How does a small protein grip a site made mostly of loops, where greasy side chains sit among backbone groups that need hydrogen bonds? That is the problem facing this 63-residue minibinder against a lipid/polyisoprenoid-binding YceI-like domain-containing protein from Algoriphagus.

Target sequence: MERLTKYILLTLIVGVLQIQVGYAQQQLFTIKNSAEVKVSGTSTIHDWDMVTEGPLQGQASINLLSGKLEGIQSLTIKVPVKCLKSGKSSMDKNAYEALKAEQFQSIDFQLISLDEIQSNYLMATGKLSIAGVSQTVKMKVNYQVNGNSVLFSGNLPITFSQFKLSPPTAVFNTIKTGNDLQISYKAIYEQKN

Starting binder: ELKLLFEAEISEEELLKILREVERFGDDIKKIVRDGNKYYFYAENFVIEYDVDTRLFRLYRRE

Predicted complex (target, then binder):
């Protein structure tokens, strides 16, 4: 009699634990195909930008409670270098060579921590990897919760030298790319069903 | 109109490399004009002048 009751109670406890673990794993989000990353810079010729064309890869574990962002346990975004387009294929090839795209095929971001959450923005620390070099970056990220999705947007200033890269030059160093860059992003993470 | 940025004596092989570099910075060559011994390569933002006899190369910024 006592042994059977013990097994029934143990079975119920294990079942409850499995349900709770399952719910935590089911708060997964995937980046939508509408996500856009833009890299902007300067040169001797003109200001330039490159914008992603095609799908990005990204996943997140996000806590939404009653339409509020309560936390982010993990967030990744992978930007294939060859998805960055300037509108001119020769410029694209120059950028891909400068980014060492044959060896390092993507720009990767991984969230390290949320430092602050406000009603319409958050402060984050993340790891940004470009051309085999990783840097810790602090970011102010705007966000908007819409049902089962979160829109993230913002700007991140970086430099070529920060990632041990040399800005491209031409014509005996007469034509130069500026060292300062800006990453602009707009991405929706949608809850997986 | 044209602002001289750089001049040097270069080989024809070096000229070809330079033309590729200018295009890789997004300034495509649109027109090539010959006037005697001089070739003019017109891009959107640059003009390249090359004299085949003197081998003198000049890079101009348009505007």
């Amino acid at each position: 009699m006592e042994r059977l009751t013990k097994y029934i109670l143990l079975t119920l406890i294990v079942g409850v634990l499995q349900i709770q673990v399952g719910y935590a794993q089911q708060q997964l989000f995937t980046i939508k195909n509408s996500a856009e990353v833009k890299v902007s810079g300067t040169s001797t010729i003109h200001d330039w930008d490159m914008v992603t064309e095609g799908p990005l890869q990204g996943q997140a574990s996000i806590n939404l409670l009653s339409g509020k962002l309560e936390g982010i346990q993990s967030l990744t975004i992978k930007v294939p270098v060859k998805c960055l387009k300037s509108g001119k294929s020769s410029m694209d090839k120059n950028a891909y060579e400068a980014l060492k795209a044959e060896q390092f095929q993507s720009i990767d971001f991984q969230l390290i921590s949320l430092d602050e959450i406000q009603s319409n923005y958050l402060m984050a620390t993340g790891k940004l990897s470009i051309a085999g070099v990783s840097q810790t970056v602090k970011m102010k990220v705007n966000y908007q919760v819409n049902g089962n999705s979160v829109l993230f947007s913002g700007n991140l200033p970086i430099t070529f030298s920060q990632f041990k890269l040399s800005p491209p030059t031409a014509v005996f160093n007469t034509i130069k790319t500026g060292n300062d860059l800006q990453i602009s992003y707009k991405a929706i993470y949608e809850q997986k069903n | 109109e044209l602002k001289l940025l750089f001049e040097a004596e270069i080989s024809e092989e070096e000229l070809l490399k330079i033309l590729r570099e200018v295009e890789r910075f997004g300034d495509d060559i649109k027109k090539i004009v010959r006037d005697g011994n001089k070739y003019y390569f017109y891009a959107e933002n640059f003009v390249i002048e090359y004299d085949v006899d003197t081998r003198l190369f000049r890079l101009y910024r348009r505007e």

All structures here, and all verdicts on binding, are computed rather than measured. Each mutant is made from and compared with the working design, the best so far, and its edits carry forward only where stated. Residues belong to the binder unless labelled as the target's.

## Mutant 1: helix and sheet

Problem: Is predicted binding worse or better with F25->M and L59->R?

Solution: Far worse. F25 in helix 1 originally nestles among target I45, P168, A170 and I175, while L59 in strand 5 covers target V171, T174 and I175. The mutant cannot be placed reliably, perhaps because arginine brings charge into a greasy patch.

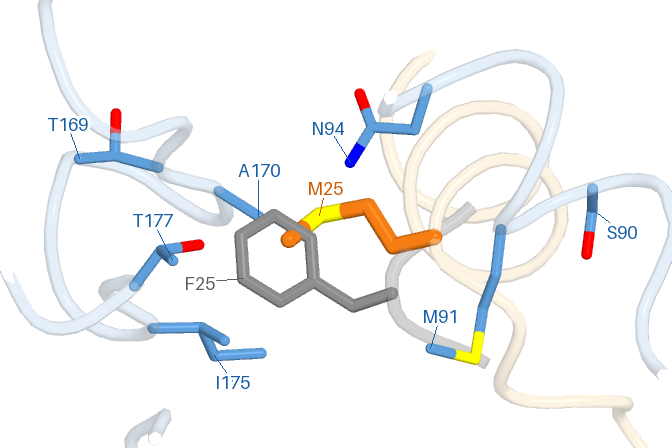
F25->M overlaid on the earlier pose near target T169, A170 and I175, with the old side chain gray, the new orange and the target blue. The close-ups each come from a single predicted structure, whose polar contacts are dashed; the discussion ignores those that don't recur across predictions.

## Mutant 2: two phenylalanines

Problem: Predict how F6->Y and F25->M affect complex formation.

Solution: It is predicted to be about the same. Y6 in strand 1 keeps target F172 but loses target T174, and M25 retains target P168 and I175. Methionine's acceptability here points to L59->R as the earlier problem.

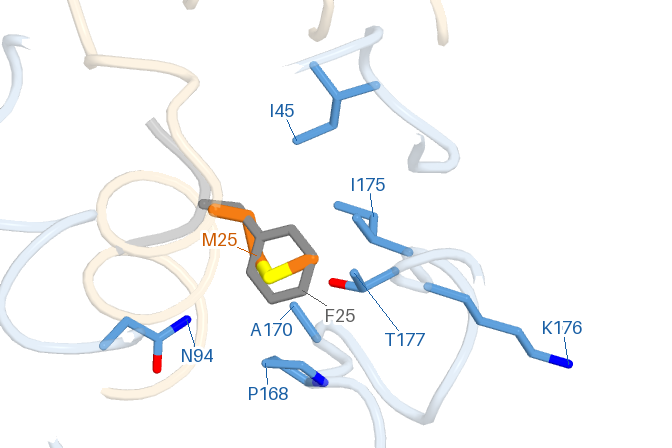
F25->M beside target I45, P168 and I175.

## Mutant 3: position 18

Problem: Evaluate the effect of I18->Y on affinity.

Solution: No discernible effect is predicted. Either side chain reaches target V171 from helix 1, so the ring seems to add little.

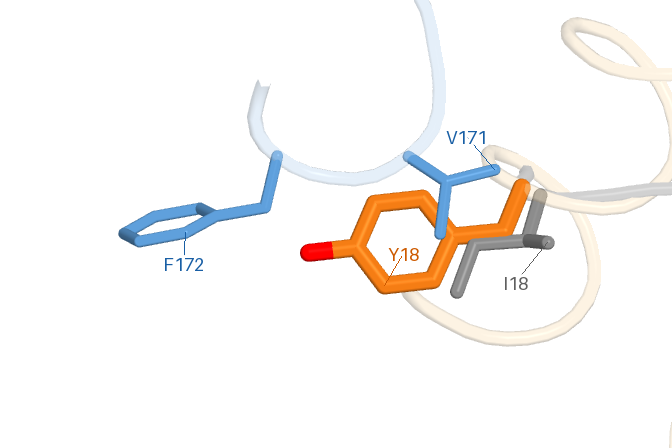
I18->Y beside target V171 and F172.

## Mutant 4: shorter side chains

Problem: Is E21->D with L59->S an improvement on the working design?

Solution: No, it is a predicted step backward. E21 in helix 1 normally touches target A170 and hydrogen-bonds to the backbone of target V171. No trustworthy pose emerges, but shortening E21 could break that bond, and serine lacks leucine's greasy surface.

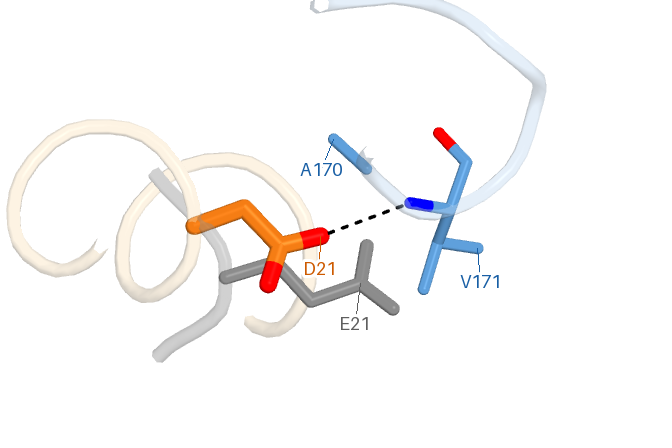
E21->D beside target A170 and V171.

## Mutant 5: two tyrosines

Problem: True or false: F25->Y with D27->Y loosens binding.

Solution: True, and the predicted loss is large. F25 is closely surrounded, whereas loop residue D27 only grazes target I45. An added hydroxyl at 25 may fit poorly, but there is no dependable pose, and either edit could be responsible.

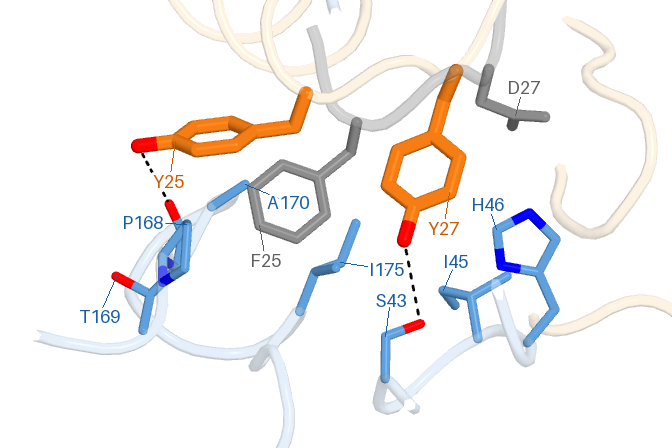
F25->Y and D27->Y near target I45, H46 and P168.

## Mutant 6: two glutamates

Problem: In which direction do E21->D and E23->V push binding?

Solution: Nowhere; predicted binding stays put. D21 keeps target A170 but loses the bond to target V171. Position 23 in helix 1 bonds to target S90 through its backbone, which valine preserves. This tolerance implicates L59->S in mutant 4.

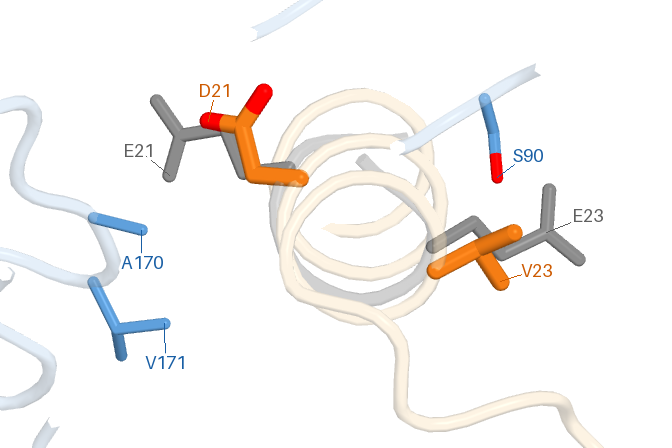
E21->D and E23->V near target S90, A170 and V171.

## Mutant 7: helix and loop

Problem: Is predicted binding worse or better with R24->G and N45->Y?

Solution: Better. R24 in helix 1 forms a salt bridge with target E97 but sits near the like-charged target K93. Glycine drops both and makes a backbone hydrogen bond to target N94. In the loop, Y45 keeps target I45 and adds target H46. Less repulsion or broader packing could explain the gain, and both edits carry forward.

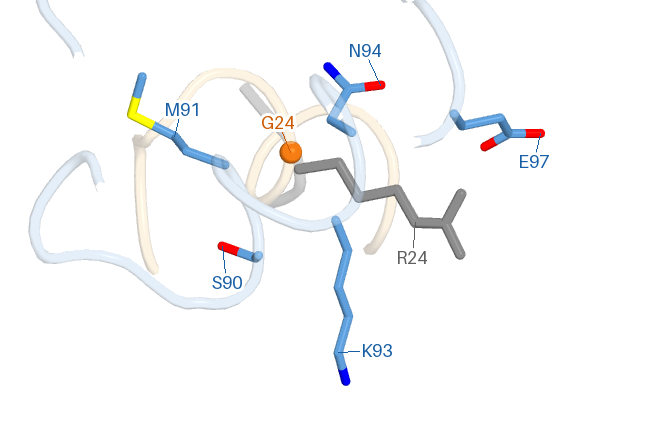
R24->G beside target K93, N94 and E97.

## Mutant 8: two acids

Problem: What do E14->Q and D28->S do to complex formation?

Solution: They are predicted to leave it unaffected. Position 14 in helix 1 still just brushes target F172, and loop position 28 gives up only glancing contact with target K88 and S90. Both appear peripheral.

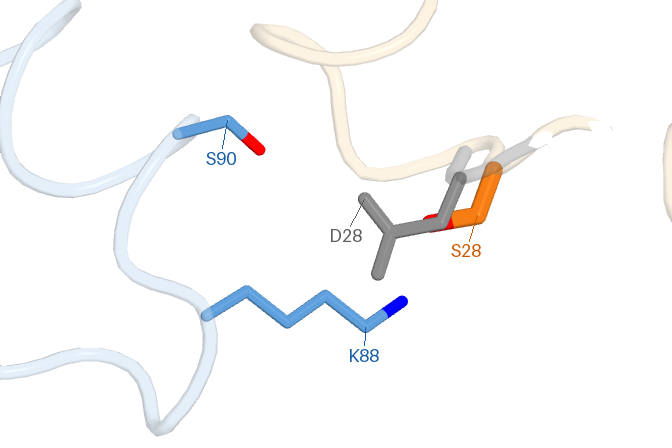
D28->S near target K88 and S90.

## Mutant 9: strand 5

Problem: Evaluate the effect of F57->T and R61->L on affinity.

Solution: Predicted affinity decreases. Threonine loses F57's hold on target V171, and leucine cannot make R61's hydrogen bond to the backbone of target T44. F25 also slips off target I45. Any of these losses could matter.

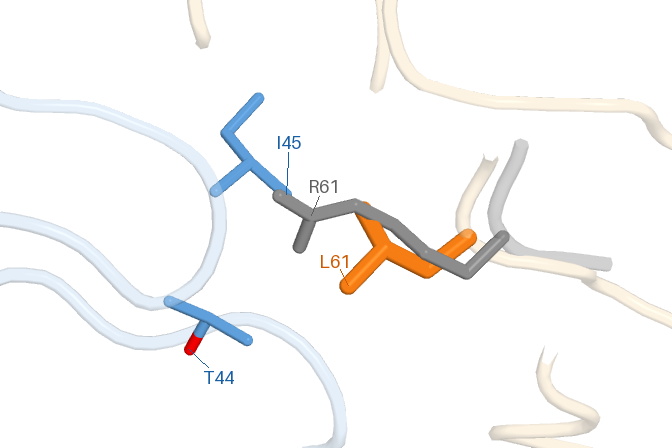
R61->L beside target T44 and I45.

## Mutant 10: two glutamines

Problem: Do F6->Q and E21->Q improve on the working design?

Solution: No, modelled binding falls back. Q6 still meets target F172 but trades packing on target T174 for a hydrogen bond, which may not repay the lost ring. Q21 keeps glutamate's contacts, though losing the charge could also cost something.

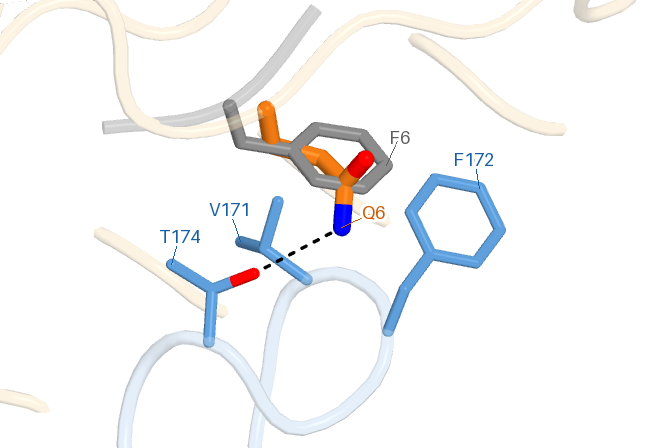
F6->Q beside target V171, F172 and T174.

## Mutant 11: position 61

Problem: True or false: the R61->Y mutant binds less tightly.

Solution: False; predicted binding is roughly equal. Tyrosine loses the bond to target T44 and finds no lasting replacement. That bond looks dispensable, making F57->T the likelier culprit in mutant 9.

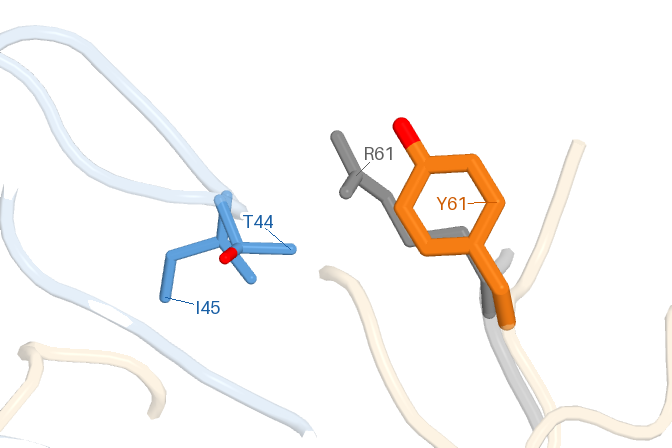
R61->Y near target T44 and I45.

## Mutant 12: position 59

Problem: Which way does L59->H push binding?

Solution: Sharply downward, in the prediction. Histidine keeps target V171, touches target I175 and hydrogen-bonds to target T174, where leucine simply packs. Burying a polar ring probably costs more than that bond returns, consistent with the arginine and serine mutants.

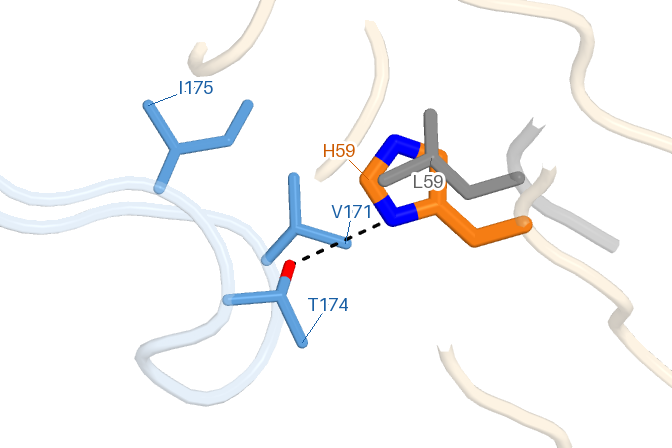
L59->H beside target V171, T174 and I175.

## Mutant 13: the end of helix 1

Problem: Is predicted binding worse or better with E23->K and F25->M?

Solution: Better. K23 keeps the backbone bond to target S90 and now also rests against it. M25 sheds several contacts, including target I45, but holds target P168, T169, I175, K176 and T177. Methionine brings no evident gain in mutant 2, so lysine or the changed surroundings may matter. Both edits carry forward.

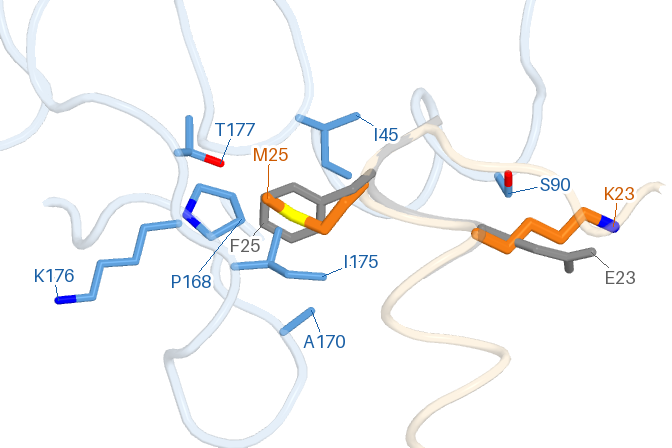
F25->M and E23->K near target S90, P168 and I175.

## Mutant 14: adjacent rings

Problem: Predict the outcome of Y45->I and F46->Y for complex formation.

Solution: It is predicted to be strongly disfavoured. Binder position 45 loses target H46. Y46 in strand 4 keeps phenylalanine's partners, target I45 and I175, but its hydroxyl may suit those greasy neighbours poorly. The two effects cannot be separated.

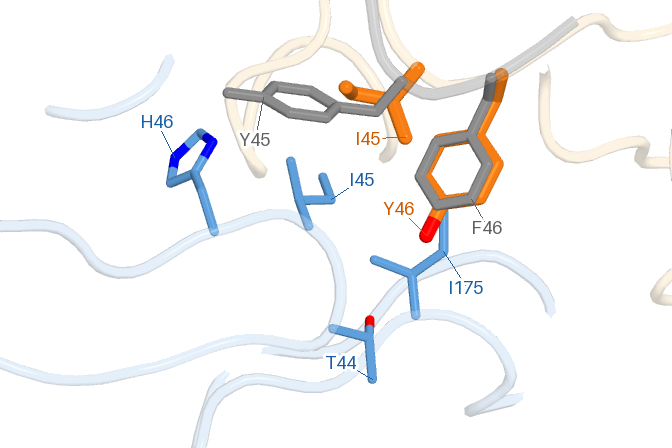
F46->Y and Y45->I beside target I45, H46 and I175.

## Mutant 15: positions 21 and 61

Problem: How do E21->Q and R61->K affect affinity?

Solution: Computed affinity decreases. Q21 again keeps its contacts, while K61 loses the bond to target T44. Mutant 11 tolerates that loss, so suspicion falls on E21->Q, although the contacts do not explain why.

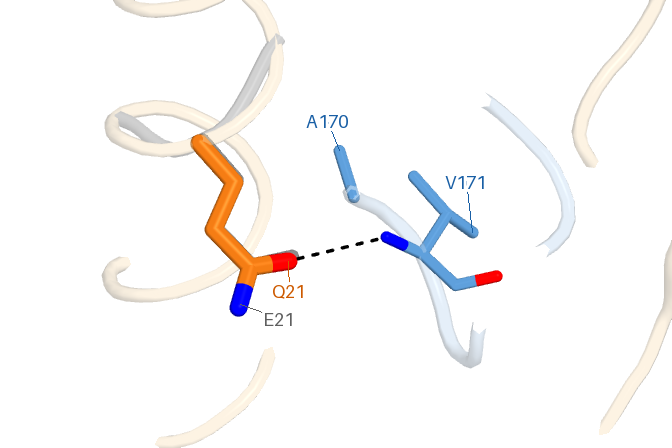
E21->Q beside target A170 and V171.

## Mutant 16: position 46

Problem: Is F46->I an improvement on the working design?

Solution: Yes, a large predicted improvement. Isoleucine keeps target I45 and releases target I175. Meanwhile I18 regains target V171, and M25 loses target K176 but gains target A170 and a backbone hydrogen bond to target H46. The smaller side chain may let its neighbours settle more snugly. This edit carries forward.

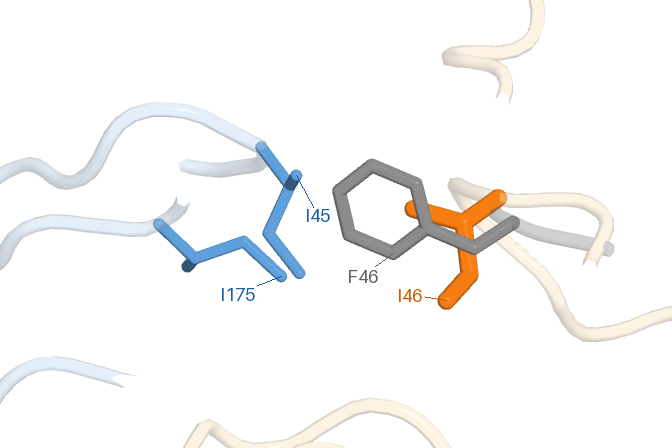
F46->I beside target I45 and I175.

## Mutant 17: positions 25 and 45

Problem: True or false: M25->I with Y45->F loosens binding.

Solution: True, predicted binding is weaker. I25 picks up target I45 but loses target P168, T169 and T177, while F45 keeps tyrosine's contacts. The shorter, branched isoleucine is a plausible cause, though the missing hydroxyl at 45 may contribute.

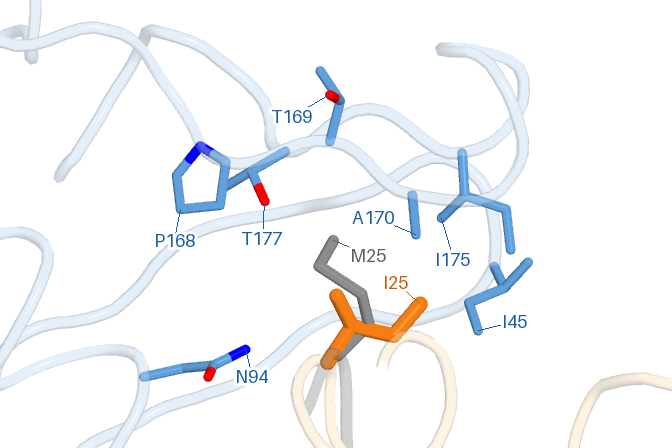
M25->I among target I45, P168, T169 and I175.

## What this target wants

The best design overall is mutant 16, which carries E23->K, R24->G, F25->M, N45->Y and F46->I. It is predicted to bind far better than the start, with a confidently modelled interface.

Final binder: ELKLLFEAEISEEELLKILREVKGMGDDIKKIVRDGNKYYFYAEYIVIEYDVDTRLFRLYRRE

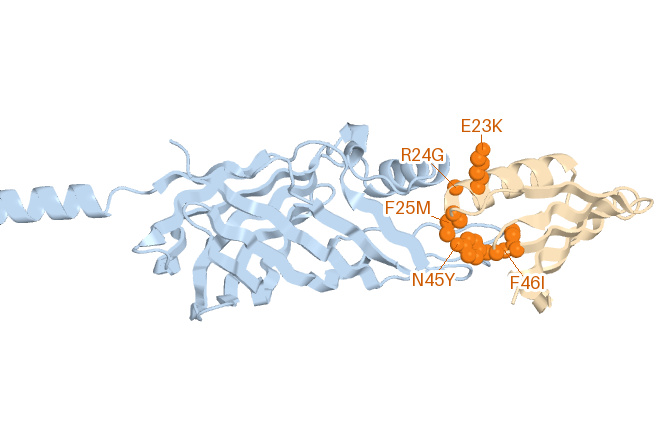
The final complex, with the target pale blue, the binder pale orange and side chains that differ from the start as orange spheres.

The predictions favour a nonpolar surface against the target loop from V171 to I175, supplied by F6, I10, I18, F57 and L59. Position 59 gives the clearest warning against polar replacements, even one that makes a hydrogen bond. At 25, they favour methionine or phenylalanine, nonpolar side chains long enough to reach target P168.

Around target I45 and H46, the favoured pairing is tyrosine at 45 and compact isoleucine at 46, the only edit shown to help on its own. K23 and G24 suit target S90 and N94, though each arrives with a partner edit. At 21, the predictions lean toward an acid over glutamine. Positions 14, 18, 28 and 61 each tolerate a substitution, while adding hydroxyls at 25 or 46 looks risky.